A lone tryptophan marks the end of a helix in the target, a carrier domain-containing protein from Actinomycetes, just before the chain turns into an aspartate-rich loop.

Target sequence: MSTQQSIIDHIAEAWLDGDADGLDAQVPLAELNIVDSAEIFSLVHYLQDRFRITVPLREIAPANFRDVEAIAALVERLRGEKEGAR

Starting antibody Fv: VH: EVQLVQSGAEVKKPGASVKVSCKASGYTFTNGRIHWVRQAPGQGLEWIGGIDPDDGYKKYRQKFQGRVTMTADTSTSTVYMELSSLRSEDTAVYYCARADRRVGPDSAGLTVDVWGQGTLVTVSS VL: DVQVTQSPSSLSASVGDRVTITCRSSQSLLRSSGKNLLSWYLHKPGKAPQLLIYEASNRESGVPDRFSGSGSGTDFTLTISSLQPEDFATYYCMQKLLLPWTFGQGTKVEIK

In silico complex, binder last:
């Protein structure tokens, strides 16, 4: 399962009652009302657990959480930095 | 005919727990999700949470986290909702409802279409 | 949470009247698929709620054609074209765009 698809499935389960109809990697997360408040930290917790990464507070920014495509790019960058530091 | 039949009315004291059952019939139990909604006297409808009986996935409204547990028994096609640490403000009619997958030529979607008859839970000292 | 607000809170009408109930959402209920994730329910005391309209405008099977839904985005309307005695009930809109699902406060329709 791709990084994007994993994130889409999680968003659908967590916020949409499993209904991913019309949800793809380019749908703005602002339409889902999860880019502000405690909901964003729930999503960050999922990313850290699922992809075995640490998301630094500085990375919790609008550009990185605009849509699933942006989140997936962040995840892959952080995975590469973690593997490179080994 | 799709039906959701709930257990009977309950009277409880503050601090107790209640477990309400919702028995489904007339459809493949694992094809739909079951949600719980309550209505306190003189109030509107309030979503409590839901469960997918296929894999046991659950989601609860934040205010009920830590007090509510939903389970499904596929052998009896029954969903249970248990609410603990009851308070007087938990006095309400509790409904179960099915979110059915609607498959069409242009889309698939979930629709909350069938509701149980309701279970009155009264919490009084 | 997505908030939905109904208007009016109650109304009285005669058999045969046209009745209009509105529902307003704090954010758009339109998915990129083109669906508006708003349902309308009829609720009578001691009975299960009954689905009337799903996806803003689709009438549920078995619901009389005097019931219709319209609107898109944030503003939605349930219309009863010719009120019947059995239509005395409380009506609710519900959004299912996002969990937690939220309901309008209800509109009580009383028959004169």
């Amino acid at each position: 399962m791709s990084t994007q698809q994993s994130i889409i499935d999680h968003i659908a389960e967590a916020w949409l009652d499993g209904d991913a109809d019309g949800l793809d990697a380019q749908v703005p997360l602002a339409e889902l009302n999860i880019v502000d408040s405690a909901e964003i930290f729930s999503l960050v917790h999922y990313l850290q657990d699922r992809f075995r990464i640490t998301v630094p507070l500085r990375e919790i920014a609008p550009a990185n959480f605009r849509d699933v495509e942006a989140i997936a790019a962040l995840v892959e960058r952080l995975r590469g930095e973690k593997e490179g530091a080994r | 005919e799709v039906q959701l039949v709930q257990s009977g009315a309950e009277v409880k004291k503050p601090g107790a727990s209640v477990k309400v059952s919702c028995k489904a019939s007339g459809y493949t139990f694992t094809n739909g999700r079951i949600h719980w909604v309550r209505q306190a006297p003189g109030q509107g409808l309030e979503w409590i949470g839901g469960i997918d009986p296929d894999d046991g996935y659950k989601k609860y409204r934040q205010k009920f986290q830590g007090r509510v547990t939903m389970t499904a028994d596929t052998s009896t096609s029954t969903v249970y909702m248990e609410l603990s640490s009851l308070r007087s403000e938990d006095t309400a009619v509790y409904y179960c409802a099915r979110a059915d997958r609607r498959v069409g030529p242009d889309s698939a979607g979930l629709t909350v279409d069938v509701w149980g008859q309701g279970t009155l839970v009264t919490v009084s000292s | 949470d997505v908030q939905v607000t109904q208007s009016p809170s109650s109304l009285s009408a005669s058999v045969g009247d046209r009745v209009t109930i509105t529902c307003r959402s704090s954010q758009s209920l339109l998915r990129s698929s083109g669906k508006n994730l708003l349902s309308w329910y009829l609720h009578k005391p001691g009975k299960a709620p009954q689905l009337l309209i799903y996806e803003a405008s689709n009438r549920e099977s078995g619901v009389p054609d005097r019931f219709s839904g319209s609107g898109s985005g944030t503003d939605f309307t349930l219309t009863i074209s010719s009120l019947q005695p059995e239509d005395f009930a409380t009506y609710y809109c519900m959004q299912k765009l996002l969990l937690p699902w939220t309901f309008g406060q209800g509109t009580k329709v009383e028959i004169k």

Binder residues are labelled HC for heavy chain or LC for light chain, and numbering runs sequentially along each chain rather than by an antibody scheme. All structures and binding effects here are computed estimates, untested by experiment.

## Trial 1: HC 35 and LC 98

HC His35Asn in CDR-H1 shrinks a polar side chain, while LC Leu98Trp in CDR-L3 adds a large ring. The starting design, our current lead, has no reliable placement on the target, so its contacts are unknown. The pair is predicted to hurt binding. The variant cannot be placed reliably either, leaving the loss unexplained.

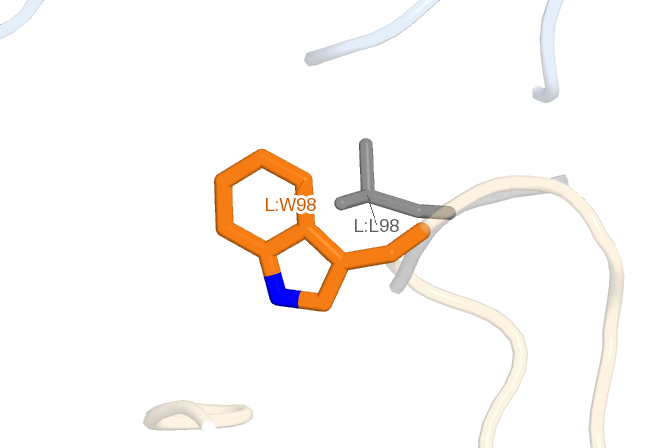
LC Leu98Trp is overlaid in the new pose, old side chain gray and new orange, with no target residue (blue in other close-ups) near enough to draw. These views use one predicted model apiece and draw its polar contacts as dashes; some don't hold up in repeat predictions, and the text doesn't count them.

## Trial 2: HC 109 and LC 99

HC Gly109Asn removes a flexible glycine from CDR-H3, and LC Leu99Phe puts an aromatic ring in CDR-L3. The predicted effect on binding is unfavorable. Without a dependable complex, neither replacement can be singled out.

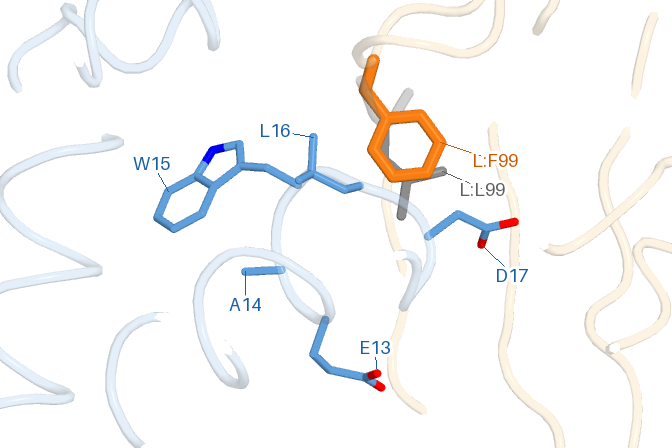
LC Leu99Phe appears with target residues Glu13 through Asp17.

## Trial 3: HC 35 and LC 27

HC His35Gly removes a side chain, and LC Gln27Tyr trades an amide for a ring in CDR-L1. Compared with the current lead, the variant shows a loss of predicted affinity, and its placement stays uncertain. Both replacements of HC His35 accompany losses, which hints that the histidine is useful, though neither is tested alone.

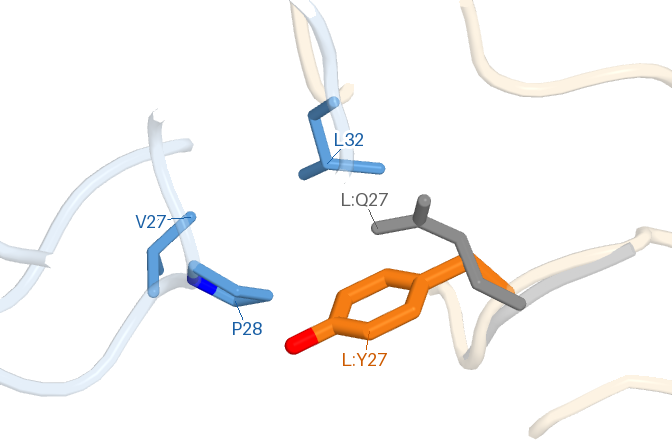
LC Gln27Tyr is overlaid in the new pose with target Val27, Pro28 and Leu32.

## Trial 4: HC 57, 59 and 99

HC Tyr57Leu and HC Lys59Ile in CDR-H2 join HC Ala99Leu in CDR-H3, all introducing branched hydrocarbons. We would expect weaker binding than the current lead's. Greasy side chains may suit this acidic target poorly, but there are no trustworthy contacts to confirm that.

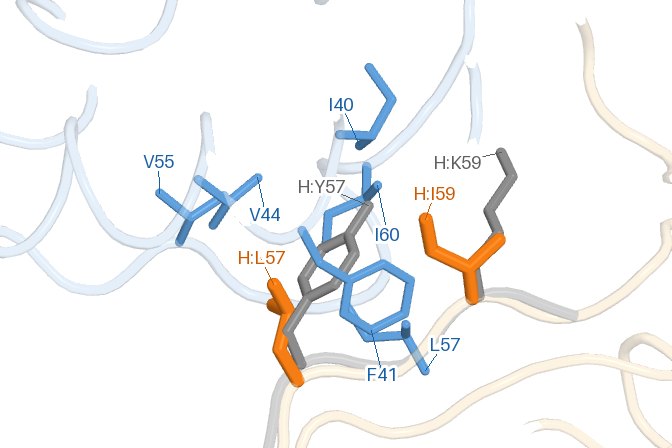
HC Tyr57Leu and HC Lys59Ile are overlaid in the new pose with target residues including Ile40, Phe41 and Val44.

## Trial 5: HC 33 and LC 27

HC Arg33Trp exchanges a positive charge in CDR-H1 for a bulky ring, and LC Gln27Asn shortens an amide side chain. After these replacements, the binder is predicted to hold the target more loosely. No clear binding mode emerges to explain why, and the starting design remains the current lead.

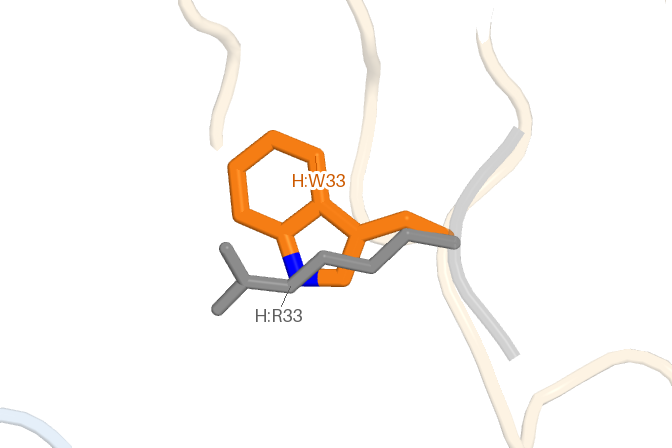
HC Arg33Trp is overlaid in the new pose, with no target residue near enough to draw.

## Trial 6: HC 59, LC 31 and LC 99

HC Lys59Phe and LC Arg31Ile, the latter in CDR-L1, each remove a positive charge, while LC Leu99Thr adds a hydroxyl. Together they hurt modelled binding. The placement is again unresolved, although losing positive charge plausibly weakens attraction to an acidic protein.

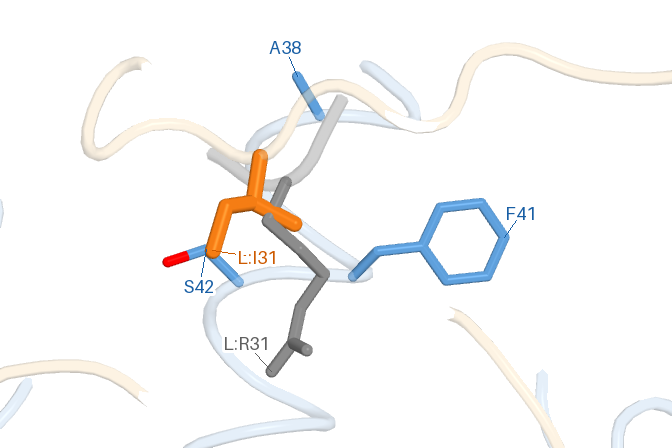
LC Arg31Ile is overlaid in the new pose with target Ala38, Phe41 and Ser42.

## Trial 7: LC 35 and 101

LC Lys35Arg keeps a positive charge in CDR-L1, and LC Trp101Phe shrinks a ring in CDR-L3. The predicted effect is favorable, and this variant becomes the current lead.

The complex now has a credible geometry. LC Arg35 forms salt bridges with target Asp19 and Asp21, while LC Phe101 rests against target Asp17. Arginine's broad guanidinium group may span neighboring carboxylates better than lysine's amine, and the smaller ring may let the loop approach. Either replacement could be responsible.

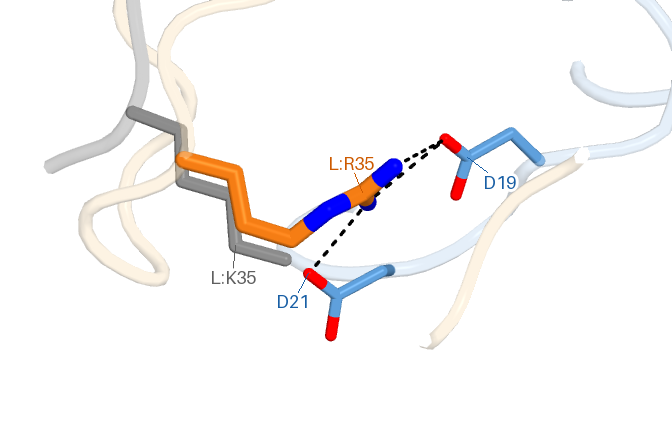
LC Lys35Arg appears with target Asp19 and Asp21.

## Trial 8: HC 59 and 108

HC Lys59Leu replaces a lysine that pairs with target Glu39 and hydrogen-bonds to the backbone of target Ala14. HC Ala108Tyr enlarges a CDR-H3 residue touching target Asp21. Relative to the current lead, predicted affinity falls.

The binder no longer settles convincingly. Leucine cannot reproduce the lysine's polar bonds, and tyrosine may crowd the target loop.

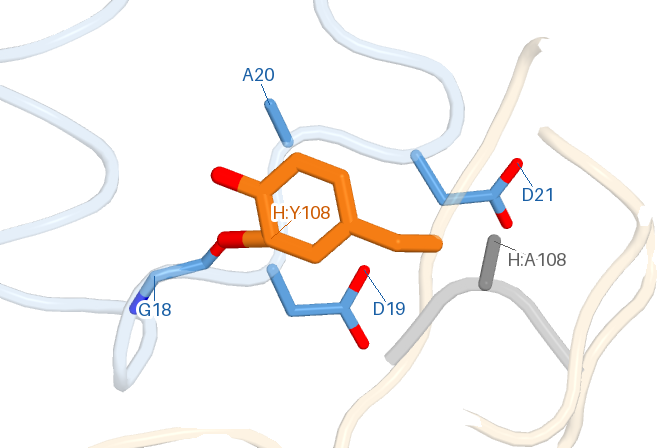
HC Ala108Tyr appears with target residues Gly18 through Asp21.

## Trial 9: HC 57 and LC 31

HC Tyr57Lys replaces a ring lying against target Glu13 and Ala14. LC Arg31Met replaces an arginine that forms a salt bridge with target Asp19 and hydrogen-bonds to the target backbone at Asp19 and Asp21. We would expect much weaker binding than the current lead's.

No new contacts can be assigned. Methionine lacks arginine's charge and side-chain hydrogen-bond donors, and lysine probably covers the helix less well than a flat ring.

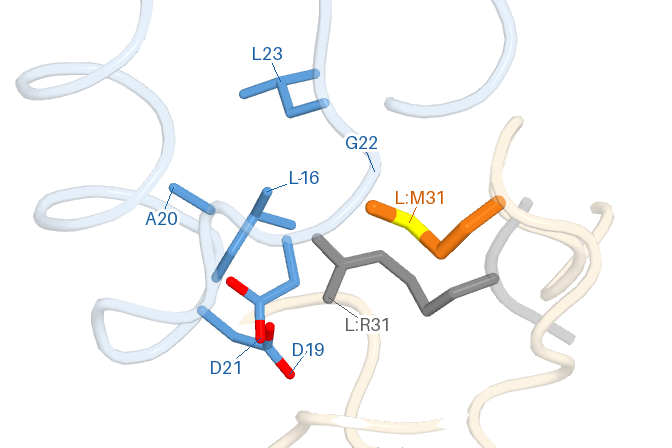
LC Arg31Met appears with target residues including Asp19, Asp21 and Gly22.

## Trial 10: LC 35, 98 and 99

LC Arg35Pro replaces the partner of target Asp19 and Asp21, and LC Leu98Arg changes a residue touching target Ile34. LC Leu99Ile reshapes one that contacts target Trp15 and Asp17 and shares a backbone hydrogen bond with that tryptophan. Afterward, the binder is predicted to hold on far more loosely.

Its placement becomes uncertain. Losing the salt bridges is a plausible cause, but proline could also distort CDR-L1, and the other replacements may contribute.

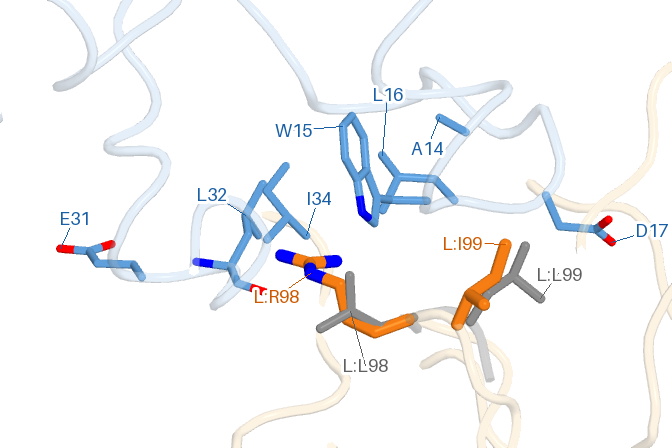
LC Leu98Arg and LC Leu99Ile are overlaid in the earlier pose with target residues including Trp15, Asp17, Leu32 and Ile34.

## Trial 11: HC 52 and 110

HC Asp52Asn neutralizes a CDR-H2 carboxylate close to target Glu13. HC Leu110Val shortens a CDR-H3 side chain touching target Asp17. The pair helps predicted binding, and both enter the current lead.

HC Asn52 hydrogen-bonds to target Glu13, probably turning repulsion into attraction with little change in shape. HC Val110 touches target Asp19 and hydrogen-bonds to it through its own backbone, so it may share the credit. Elsewhere, HC His35 gains contact with target Asp17, and LC Leu98 leaves target Ile34.

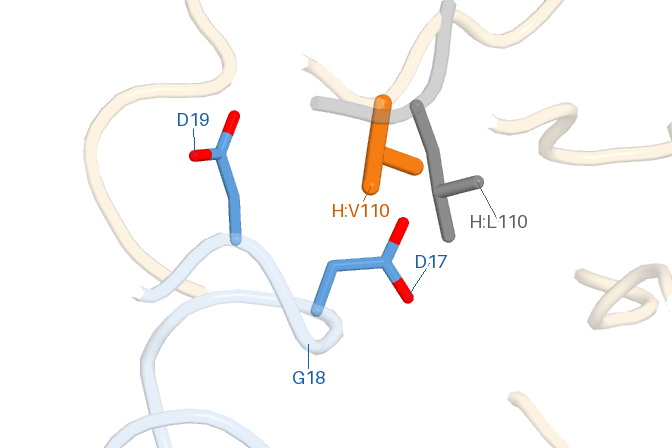
HC Leu110Val appears with target Asp17, Gly18 and Asp19.

## Trial 12: HC 33 and 101

HC Arg33Ser replaces an arginine that pairs with target Glu13, touches target Asp17 and hydrogen-bonds to that aspartate's backbone. HC Arg101Gln, in CDR-H3, replaces one bonded to the backbone of target Gly18. The predicted effect is strongly unfavorable.

The variant has no dependable orientation. Removing both charges and their bonds at once may leave this acidic stretch too weakly held.

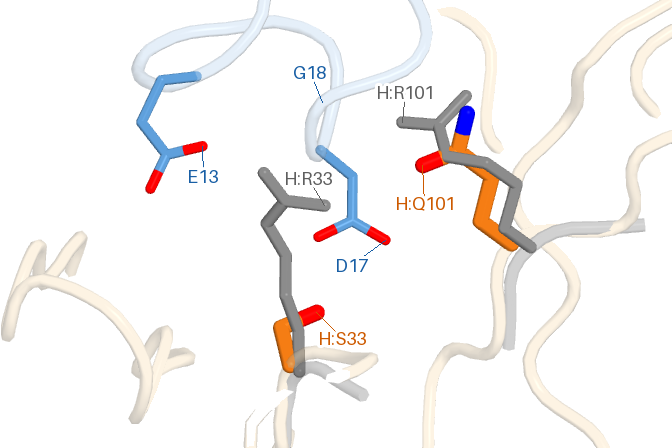
HC Arg33Ser and HC Arg101Gln are overlaid in the earlier pose with target Glu13, Asp17 and Gly18.

## Trial 13: HC 33 and 58

HC Arg33Asn replaces the same partner of target Glu13 and Asp17, while HC Lys58Thr changes a CDR-H2 residue with no persistent target contact. Compared with the current lead, the variant gains predicted affinity, and both replacements carry forward.

HC Asn33 hydrogen-bonds to target Asp17, and HC Thr58 makes no lasting contact. A compact amide may fit here better than arginine despite the lost salt bridge, although the threonine could act indirectly.

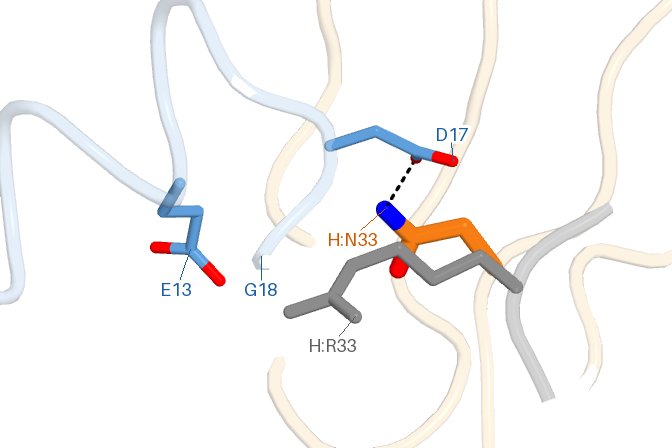
HC Arg33Asn appears with target Glu13, Asp17 and Gly18.

## Trial 14: HC 33 and LC 99

HC Asn33Arg restores arginine in place of the amide bonded to target Asp17, and LC Leu99Val shortens a residue against target Trp15. We would expect weaker binding than the current lead's.

HC Arg33 recovers its earlier contacts, and LC Val99 keeps both the packing and the backbone bond with target Trp15. However, HC Lys59 loses its bond to target Ala14, and LC Leu98 loses contact with target Asn33. The restored salt bridge may come at the expense of the surrounding fit.

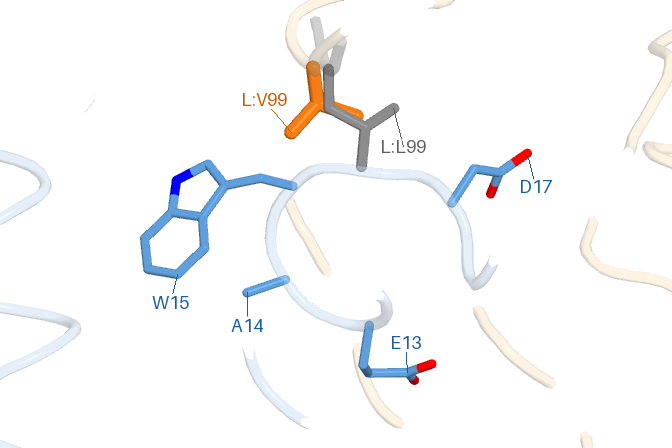
LC Leu99Val appears with target Glu13, Ala14, Trp15 and Asp17.

## Trial 15: HC 33, HC 55 and LC 99

HC Asn33Tyr replaces the amide bonded to target Asp17, HC Asp55Glu lengthens a CDR-H2 acid near target Glu13, and LC Leu99Arg replaces the leucine against target Trp15. The binder is now predicted to hold on more tightly and becomes the current lead.

HC Tyr33 hydrogen-bonds to target Glu13 and lies against it, Asp17 and Gly18. HC Glu55 has no steady contact, which may ease repulsion. LC Arg99 forms a salt bridge with target Asp17 and bonds through its backbone to target Asn33.

The binder also shifts. HC Tyr57 leaves target Glu13 and gains His10 and Trp15, HC Asn52 switches to the backbone of target Glu13, and HC Lys59 releases target Ala14. Better packing and charge matching probably both contribute, but no replacement is isolated.

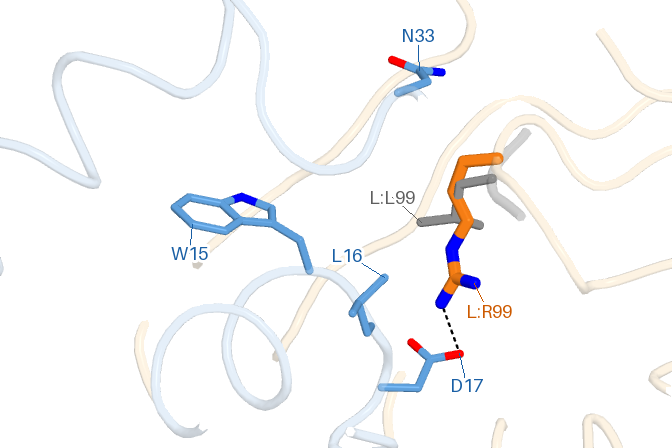
LC Leu99Arg is overlaid in the new pose with target Trp15, Leu16, Asp17 and Asn33.

## Trial 16: HC 33 and 110

HC Tyr33Arg replaces the ring covering target Glu13, Asp17 and Gly18, and HC Val110Ile enlarges a residue touching target Asp17 and Asp19. The pair hurts predicted binding greatly.

HC Arg33 again engages target Glu13 and Asp17, and HC Asn52 regains its bond to that glutamate's side chain. Yet HC Ile110 touches only target Asp17, HC Tyr57 loses target Trp15 and Ser42, and HC Lys59 loses a hydrogen bond to target Asn33. Both returns to arginine coincide with lost CDR-H2 contacts, suggesting that it disturbs the wider fit, though each comes with another replacement.

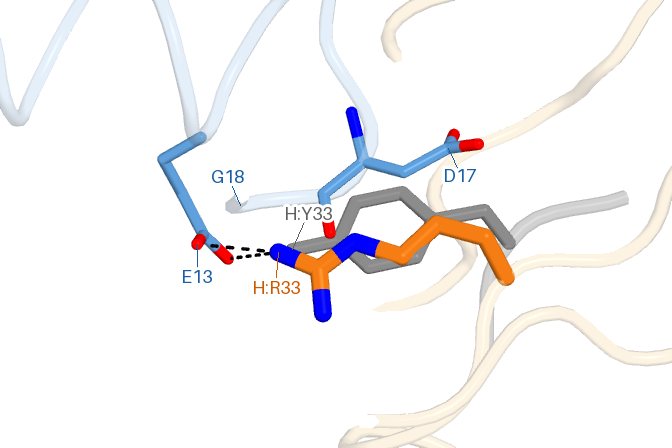
HC Tyr33Arg appears with target Glu13, Asp17 and Gly18.

## What the target wants

The best design comes from trial 15 and is predicted to bind far better than the start, with a confidently modelled interface. It carries HC Arg33Tyr, Asp52Asn, Asp55Glu, Lys58Thr and Leu110Val, plus LC Lys35Arg, Leu99Arg and Trp101Phe.

Final sequences: VH: EVQLVQSGAEVKKPGASVKVSCKASGYTFTNGYIHWVRQAPGQGLEWIGGINPDEGYTKYRQKFQGRVTMTADTSTSTVYMELSSLRSEDTAVYYCARADRRVGPDSAGVTVDVWGQGTLVTVSS VL: DVQVTQSPSSLSASVGDRVTITCRSSQSLLRSSGRNLLSWYLHKPGKAPQLLIYEASNRESGVPDRFSGSGSGTDFTLTISSLQPEDFATYYCMQKLLRPFTFGQGTKVEIK

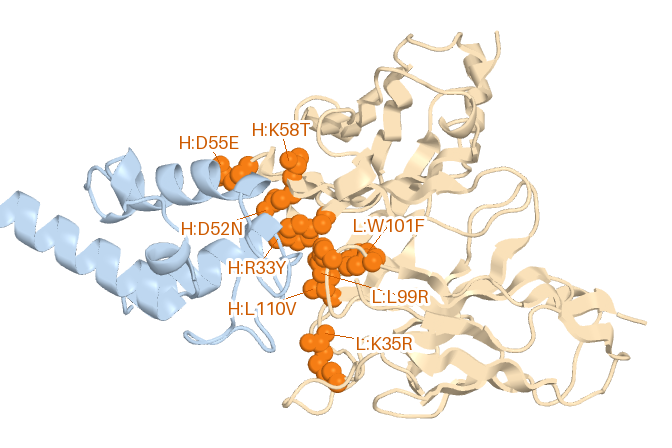
The whole final complex shows the target in pale blue and the binder in pale orange, with side chains that differ from the start as orange spheres.

The predictions favor positive charges placed directly opposite the target's acids: LC Arg35 at target Asp19 and Asp21, LC Arg99 at target Asp17, HC Arg101 at target Glu13, and HC Lys59 at target Glu39. Hydrogen bonds fill in around them, from HC His35 to target Asp17, HC Asn52 to the backbone of target Glu13, and LC Arg31 and LC Ser33 to target Asp21.

They also favor tyrosines at HC 33, spanning the helix and loop, and HC 57, covering target His10, Ala14, Trp15 and Ser42. Small nonpolar side chains, HC Ala99 and HC Val110, suit the space beside target Asp17, while LC Leu98 meets target Leu32.

Because replacements always come in groups, these preferences are inferences. The predictions argue against an acid close to target Glu13, stripping positive charge from LC 31, LC 35 or HC 59, and extra bulk in CDR-H3 beside the target loop. They also disfavor arginine at HC 33, where an appealing salt bridge seems to cost contacts elsewhere.